Side chains at the interface of a minibinder with Enterocloster Prp

Our target is Prp, the ribosomal processing cysteine protease from Enterocloster. The site is a stretch of beta strands and their neighbouring loops, where hydrophobic side chains lie among charged ones.

Here is the target sequence: MTKVNMLFDKGYVKITMKGHAGFAERNNLPEGHDIVCAAISILGQTLVQRLLTLAEEKKILLSLNRYEAGNIDAHAVVKQSHIEEVEATLETIRAGYSMLENEYPDYIKLGVLETKNRM

And here is the starting design, a helical minibinder of 64 residues: NPLENLSVEEKRARIREELKEIAKEGDEEARVFGGAIAQLLKMGDVEDAGYILLYFQERRRAAQ

Structure prediction before any mutation:
Amino acid sequence: MTKVNMLFDKGYVKITMKGHAGFAERNNLPEGHDIVCAAISILGQTLVQRLLTLAEEKKILLSLNRYEAGNIDAHAVVKQSHIEEVEATLETIRAGYSMLENEYPDYIKLGVLETKNRM
Amino acid sequence: NPLENLSVEEKRARIREELKEIAKEGDEEARVFGGAIAQLLKMGDVEDAGYILLYFQERRRAAQ
């Protein structure tokens, strides 16, 4: 199972991804036929590429602590004037992961790191 | 806004003092924010450095 956690709270972004989907193994399919892993990977790669572009454009200050197969650990601080753009971007990727969780609930879990900002 | 009526140089000095306090906290979030604020100061972006500092302080207050 892949666990994806996406926190975005105005000026702060934290993204973690860990684990393998295991769809091909559970269904006795060859390596390279894991359609769930492929979908999870392209969304993760798209997210990281977008974060790198935003950092290059100086809209965020990115700390990419880990970026490898099935493993993401990224933090970003977002400049005040770019919060809406970054949130919209992250909400788009989050929607993609939510769709995968709905279709393949045994293979991906989408979580949110909760903040105590609702009291 | 404790920075609102400070000159640019006063803001820079105050933010540098607050960075010393952030450095004492030692957790991952403090390191990420401290690094970002320091980088913004180095780039001369004092206004965003101040905004991010105040945002971090509010996050820490809300977490207590």

Every structure and every effect on binding described here was computed rather than measured.

At the start, the binder's second helix lay across target Leu61, His75 and Val77, while its third helix reached from target Lys79 and Gln80 to Asp9 and Tyr12. Each mutant was built on the running best, initially this design, and compared with it.

The first mutant combined F33V, Y55V and R59I. Binder Phe33 had rested on target Tyr12 and Val77, while binder Tyr55 and Arg59 held target Asp9 through a hydrogen bond to its backbone and a salt bridge, respectively. Predicted affinity was lower, and the mutant could not be placed reliably on the target. Losing two rings and both polar links may have contributed, though the effects cannot be separated.

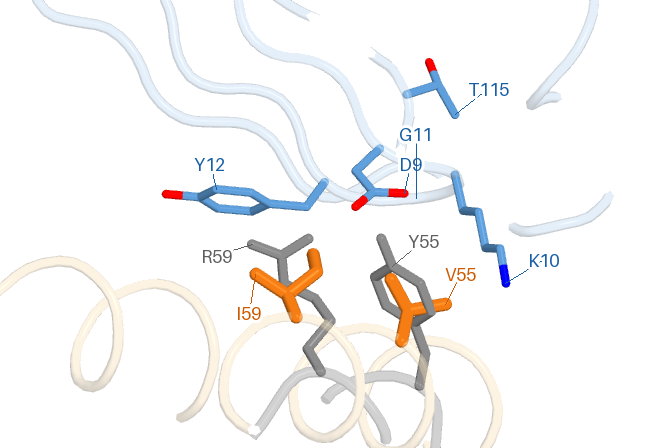
Y55V and R59I near target Asp9, Lys10 and Tyr12, with old side chains in gray, new ones in orange and target residues in blue. Dashes in these pictures mark polar contacts in a single prediction; the text goes by what most predictions agree on, which may be fewer bonds.

Next, R59E reversed the charge of the binder arginine that paired with target Asp9 and leaned on Tyr12. This was predicted to be deleterious. No dependable structure emerged, but a glutamate facing an aspartate would be expected to turn attraction into repulsion.

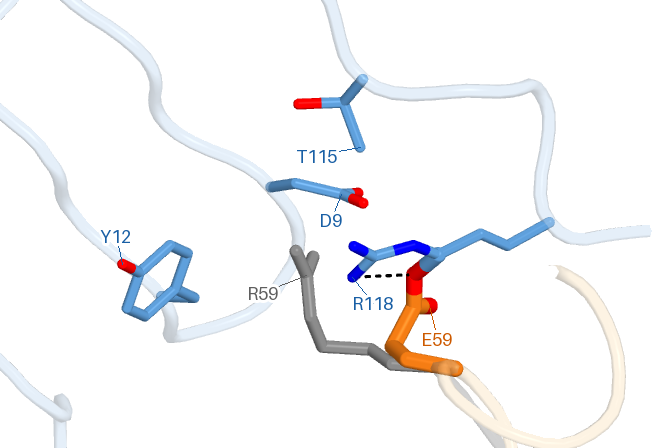
R59E beside target Asp9 and Tyr12.

In the second helix, Q39R replaced a glutamine that lay against target Leu61. The mutant scored below the running best, and its binding mode was uncertain. Perhaps a long, charged side chain was a poor neighbour for that hydrophobic leucine.

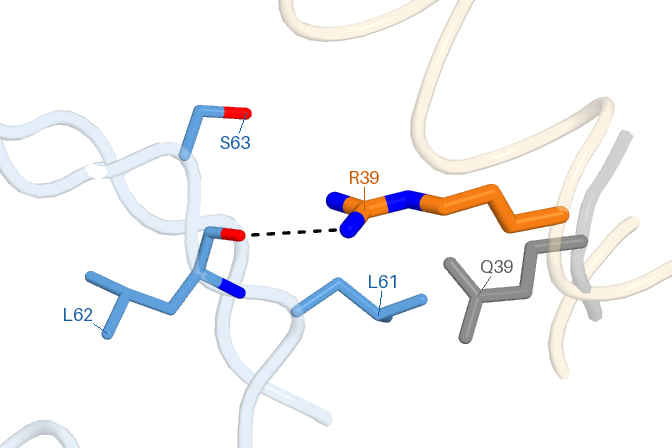
Q39R alongside target Leu61, Leu62 and Ser63.

D45S and R59E altered two salt bridges together, from the binder's loop residue Asp45 to target Lys79 and from binder Arg59 to target Asp9. Predicted affinity was lower, with no trustworthy complex to inspect. Since R59E was unfavourable alone, we learn little about the serine.

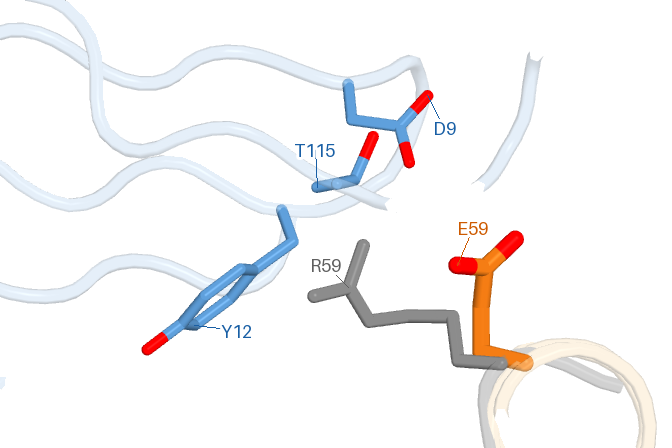
R59E near target Asp9 and Tyr12, with the mutant laid onto the earlier design's pose.

Then came E28I, E29H and Y55G. Binder Glu28 had paired with target Lys14 and hydrogen-bonded to His75, binder Glu29 had grazed target Tyr12, and binder Tyr55 had lain along target Asp9, Lys10 and Gly11. This mutant scored far below the running best and had no clear placement. Glycine removes the ring entirely and tends to destabilize helices, which may have compounded the loss of the glutamate's bonds.

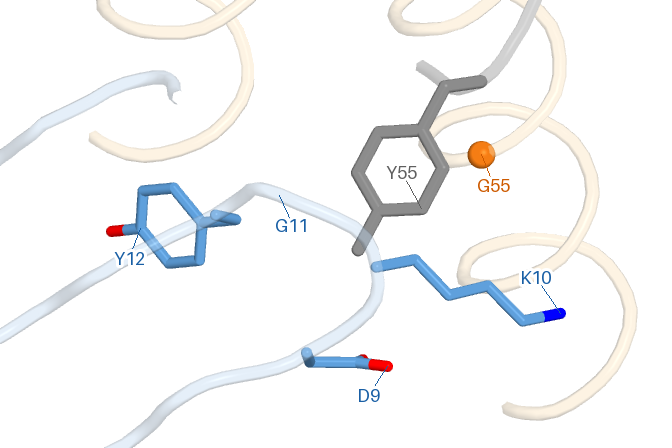
Y55G next to target Asp9, Lys10, Gly11 and Tyr12.

F33H, A36T and Q39S changed one face of the second helix, whose old side chains together covered target Tyr12, Leu61 and Val77. The set was predicted to be strongly deleterious. The new contacts were uncertain, but polar groups would plausibly suit this greasy patch badly, since burying them costs their bonds to water.

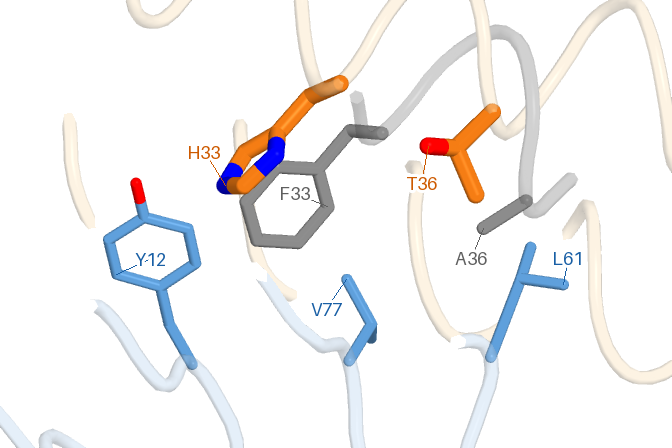
A36T and F33H opposite target Tyr12, Leu61 and Val77.

Another mutant carried F33V, D48E and Y51E, at positions that had touched target Tyr12 and Val77, Lys79, and Gln80, respectively. It scored about level with the running best, so the starting design stayed. The binder shifted, and its Val33 and Glu51 made only glancing contact. However, binder Glu48 hydrogen-bonded to the backbone of target Gln80, and binder Glu29 and Val32 settled against target Tyr12. Gains and losses may have cancelled.

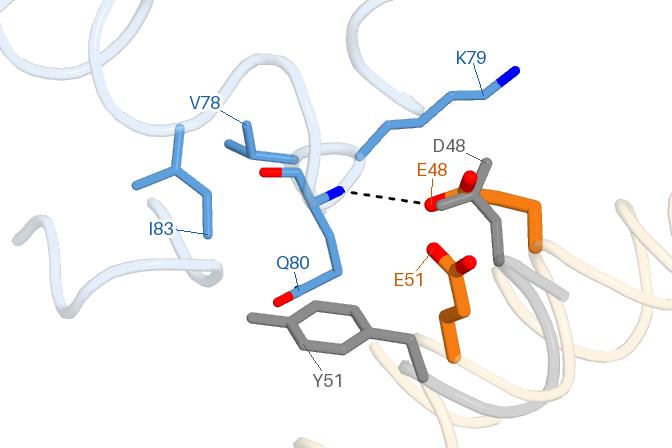
D48E and Y51E near target Lys79, Gln80 and Ile83.

E28A, E29N and M43G removed the glutamate bonded to target Lys14 and His75, its neighbour near target Tyr12, and a methionine resting on target Lys58. Predicted affinity was lower, and no convincing arrangement was found. The missing salt bridge, lost packing or a glycine in the helix could each be responsible.

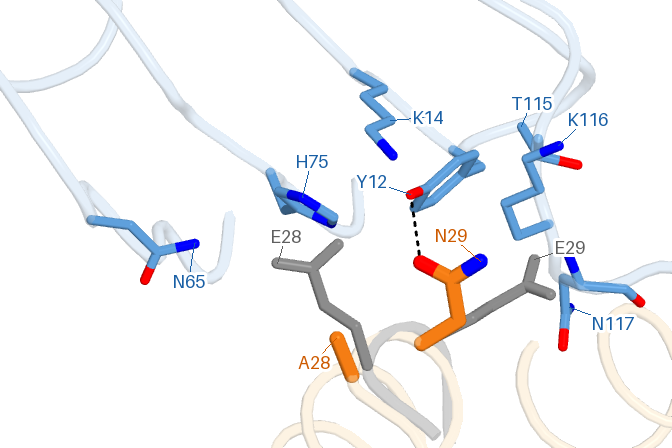
E28A and E29N with target Tyr12, Lys14 and His75.

The next pair was F33I and L40F. Binder Phe33 had contacted target Tyr12 and Val77, and binder Leu40 only target Leu61. This mutant scored far above the running best and took its place. Binder Phe40 now spanned target Leu61, Val77 and Lys79, while binder Ile33 kept target Tyr12, and the backbone of binder Glu47 gained a hydrogen bond to target Gln80. The larger ring at position 40 may have covered the hydrophobic patch more fully, although neither mutation was tested alone.

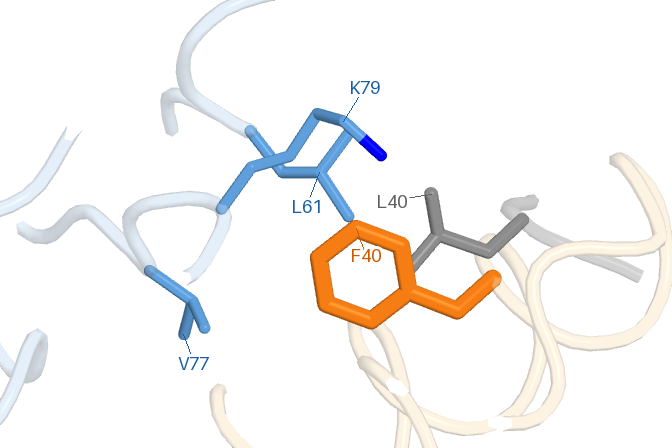
L40F with target Leu61, Val77 and Lys79.

Onto that design went E9K, V32I and Y51R. Binder Glu9, in the first helix, had no lasting target contact; binder Val32 touched target His75, and binder Tyr51 touched target Gln80 and Ile83. The combination was predicted to be neutral and was not kept. Binder Ile32 still met target His75, and binder Arg51 hydrogen-bonded to target Gln80 and the backbones of Lys10 and Val78. Losses elsewhere, including the bond from binder Glu47, may have offset those gains.

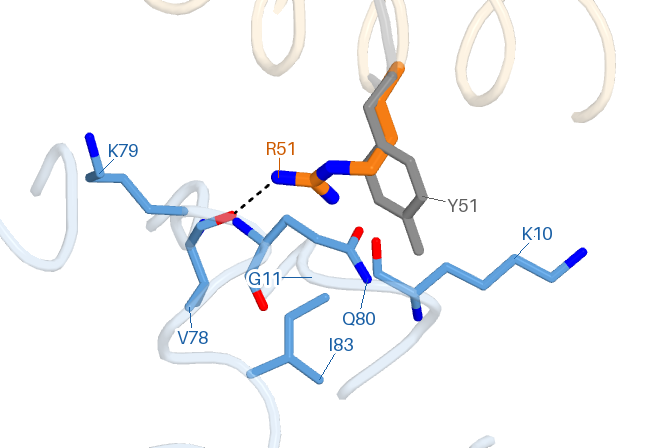
Y51R among target Lys10, Val78, Gln80 and Ile83.

A36F replaced a second-helix alanine that, in the running best, touched only target Val77. Predicted affinity was higher, and the mutation was carried forward. The ring reached target Leu61, Leu62 and Ser63 on one strand and His75, Ala76 and Val77 on another. It probably filled space that a methyl group had left open, burying more nonpolar surface.

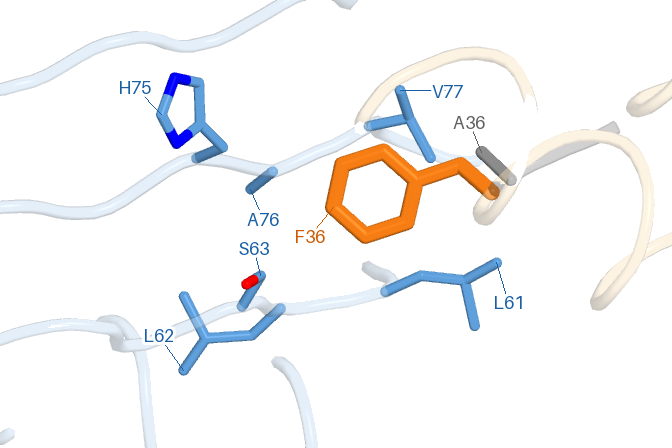
A36F facing target Leu61 to Ser63 and His75 to Val77.

In the third helix, I52M exchanged an isoleucine that sat against target Val77. Predicted affinity was essentially unchanged, and the isoleucine stayed. Methionine touched the same valine, suggesting that either hydrophobic side chain would serve. Salt bridges appeared from binder Glu28 and Arg59 to target Lys14 and Asp9, without evident net benefit.

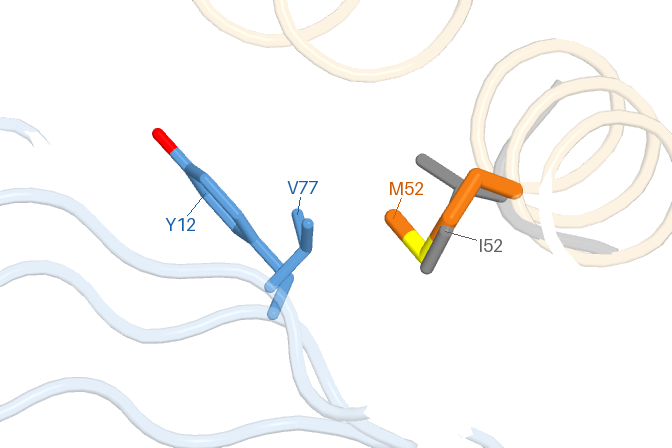
I52M near target Tyr12 and Val77.

F36M put methionine in place of the ring spanning the target strands around Leu61 and Val77. It was predicted to be deleterious. Methionine reached all the same residues, so the contacts alone do not explain the result. A flat, rigid ring may fit more closely and give up less freedom on binding than a flexible chain.

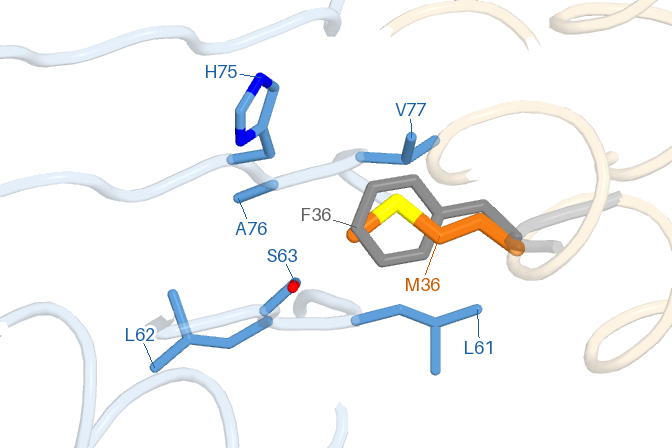
F36M across from target Leu61, Ser63, His75 and Val77.

F36M was then paired with Y55E. Binder Phe36 bridged those strands, and binder Tyr55 by now hydrogen-bonded to target Asp9 and lay against Asp9, Lys10 and Tyr12. Predicted affinity was far lower, and the complex could not be modelled reliably. The drop exceeded that for F36M alone, pointing to an added cost from Y55E, plausibly because it removed a ring and brought negative charge near target Asp9.

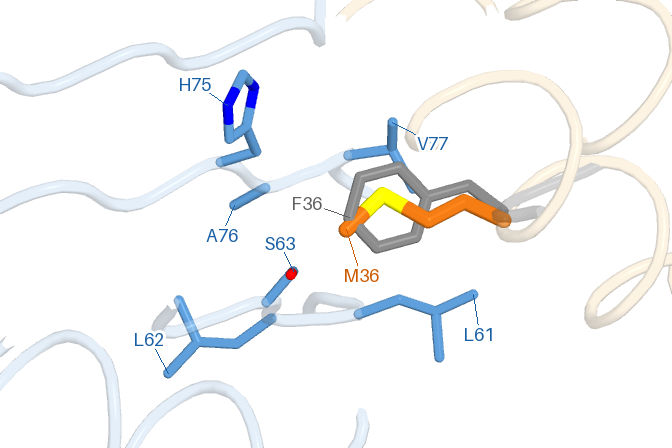
F36M in the double mutant, with target Leu61 to Ser63 and His75 to Val77.

Near the binder's C terminus, A62M changed an alanine with no persistent target contact. The mutant scored about the same as the running best and was set aside. Methionine found no steady partner either, presumably because the position lay beyond the interface.

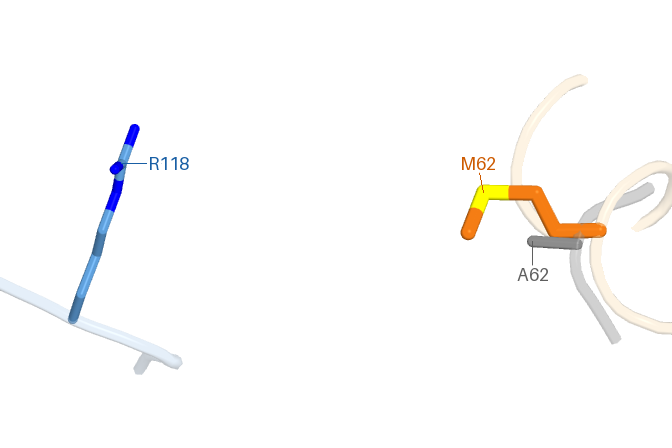
A62M and target Arg118.

V32I, I33F and I52T came together, at positions touching target His75, Tyr12 and Val77, respectively. The set was predicted to be beneficial and became the running best. Binder Ile32 and the restored Phe33 kept the same partners, binder Thr52 only brushed target Val77, and the binder shifted on the site. The contacts offer no clear explanation; the new seating may have helped, but no single mutation can take the credit.

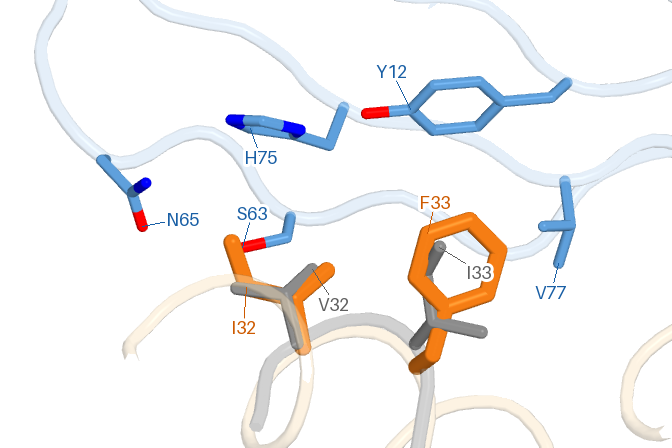
I33F and V32I near target Tyr12, His75 and Val77.

A63I enlarged an alanine at the end of the third helix that just grazed target Asn117. It was predicted to be neutral and was not retained. Isoleucine made no stable contact, so its extra hydrophobic surface probably went unused.

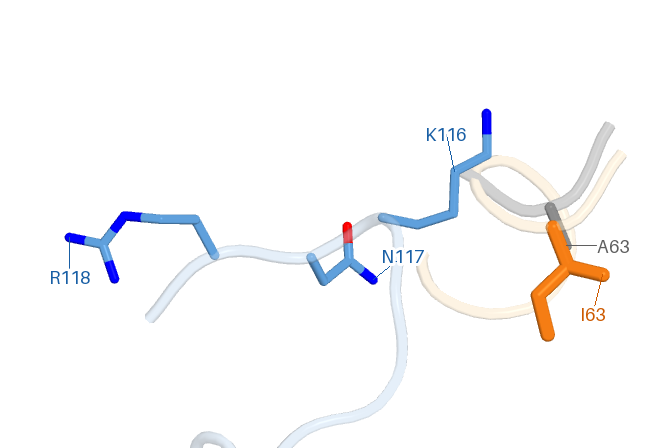
A63I with target Lys116, Asn117 and Arg118.

F36Y added a hydroxyl to the ring lying over the target strands at Leu61 and Val77. Predicted affinity hardly moved, and phenylalanine stayed. Tyrosine kept much of the packing and hydrogen-bonded to target Ser63 and the backbones of Ser63 and His75. Those bonds may only have repaid the cost of taking the hydroxyl out of water.

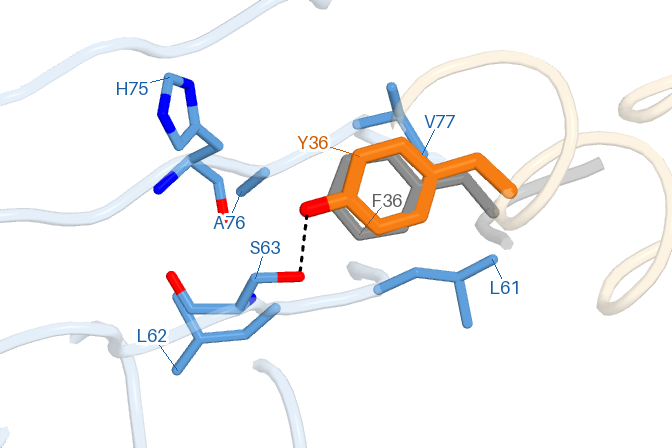
F36Y beside target Leu61, Ser63, His75 and Val77.

Y51K and T52Y changed neighbouring positions. Binder Tyr51 had bonded to the backbone of target Lys10 and rested on Gln80 and Ile83, while binder Thr52 skimmed target Val77. The mutant scored on a par with the running best and was not adopted. Binder Lys51 hydrogen-bonded to target Lys10 and Gln80, and binder Tyr52 lay on target Val77 and bonded to the backbones of Gly11 and Val78. Meanwhile, binder Asp48 lost its salt bridge to target Lys79 and a hydrogen bond to Gln80, perhaps balancing the gains.

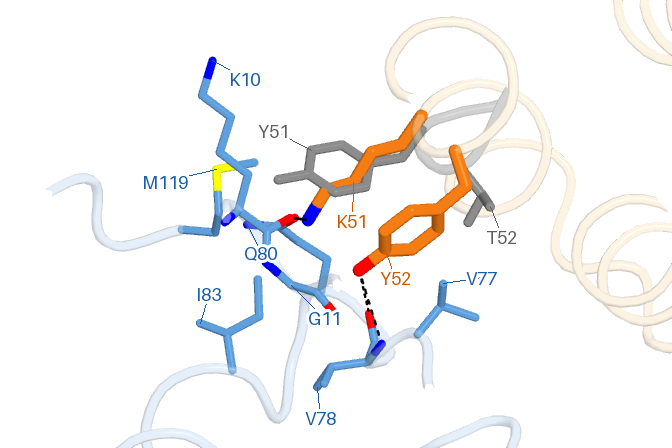
Y51K and T52Y among target Lys10, Gly11, Val77, Val78 and Gln80.

The best design overall therefore differed from the start by V32I, A36F, L40F and I52T. Its predicted affinity was far higher, and its interface was modelled with confidence.

Here is its sequence: NPLENLSVEEKRARIREELKEIAKEGDEEARIFGGFIAQFLKMGDVEDAGYTLLYFQERRRAAQ

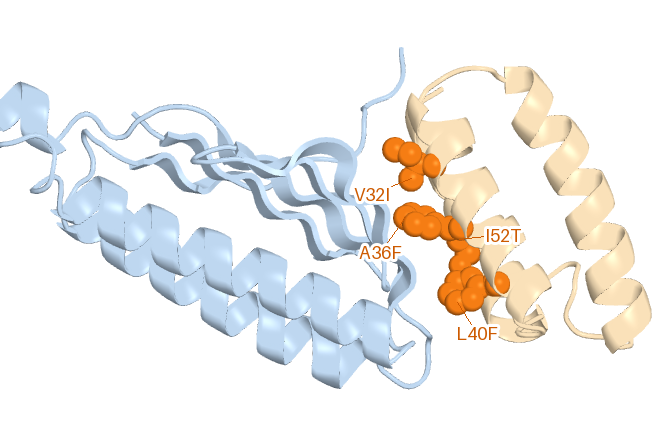
The whole final complex, with the target in pale blue, the binder in pale orange and the side chains that differ from the start as orange spheres.

So what does this target want from a binder? The predictions favor large hydrophobic side chains over target Leu61 and Val77. The clearest case is binder position 36, where phenylalanine scored above alanine and methionine, and tyrosine did about as well. Binder Phe40 extends that packing, and binder Ile32 and Phe33 cover target His75 and Tyr12, although their support comes from combined mutations.

Around this core, the predictions favor keeping binder Tyr55 and Arg59 near target Asp9 and Tyr12, and the best design retains acidic residues at binder positions 45 and 48 beside target Lys79. Binder positions 51 and 52 accepted varied side chains, while larger ones at 62 and 63 added nothing, and extra hydrogen bonds did not reliably raise predicted affinity. The things to avoid appear to be negative charge at binder positions 55 and 59, arginine at 39 and, more tentatively, glycine in the contacting helices or small polar side chains over the hydrophobic centre of the site.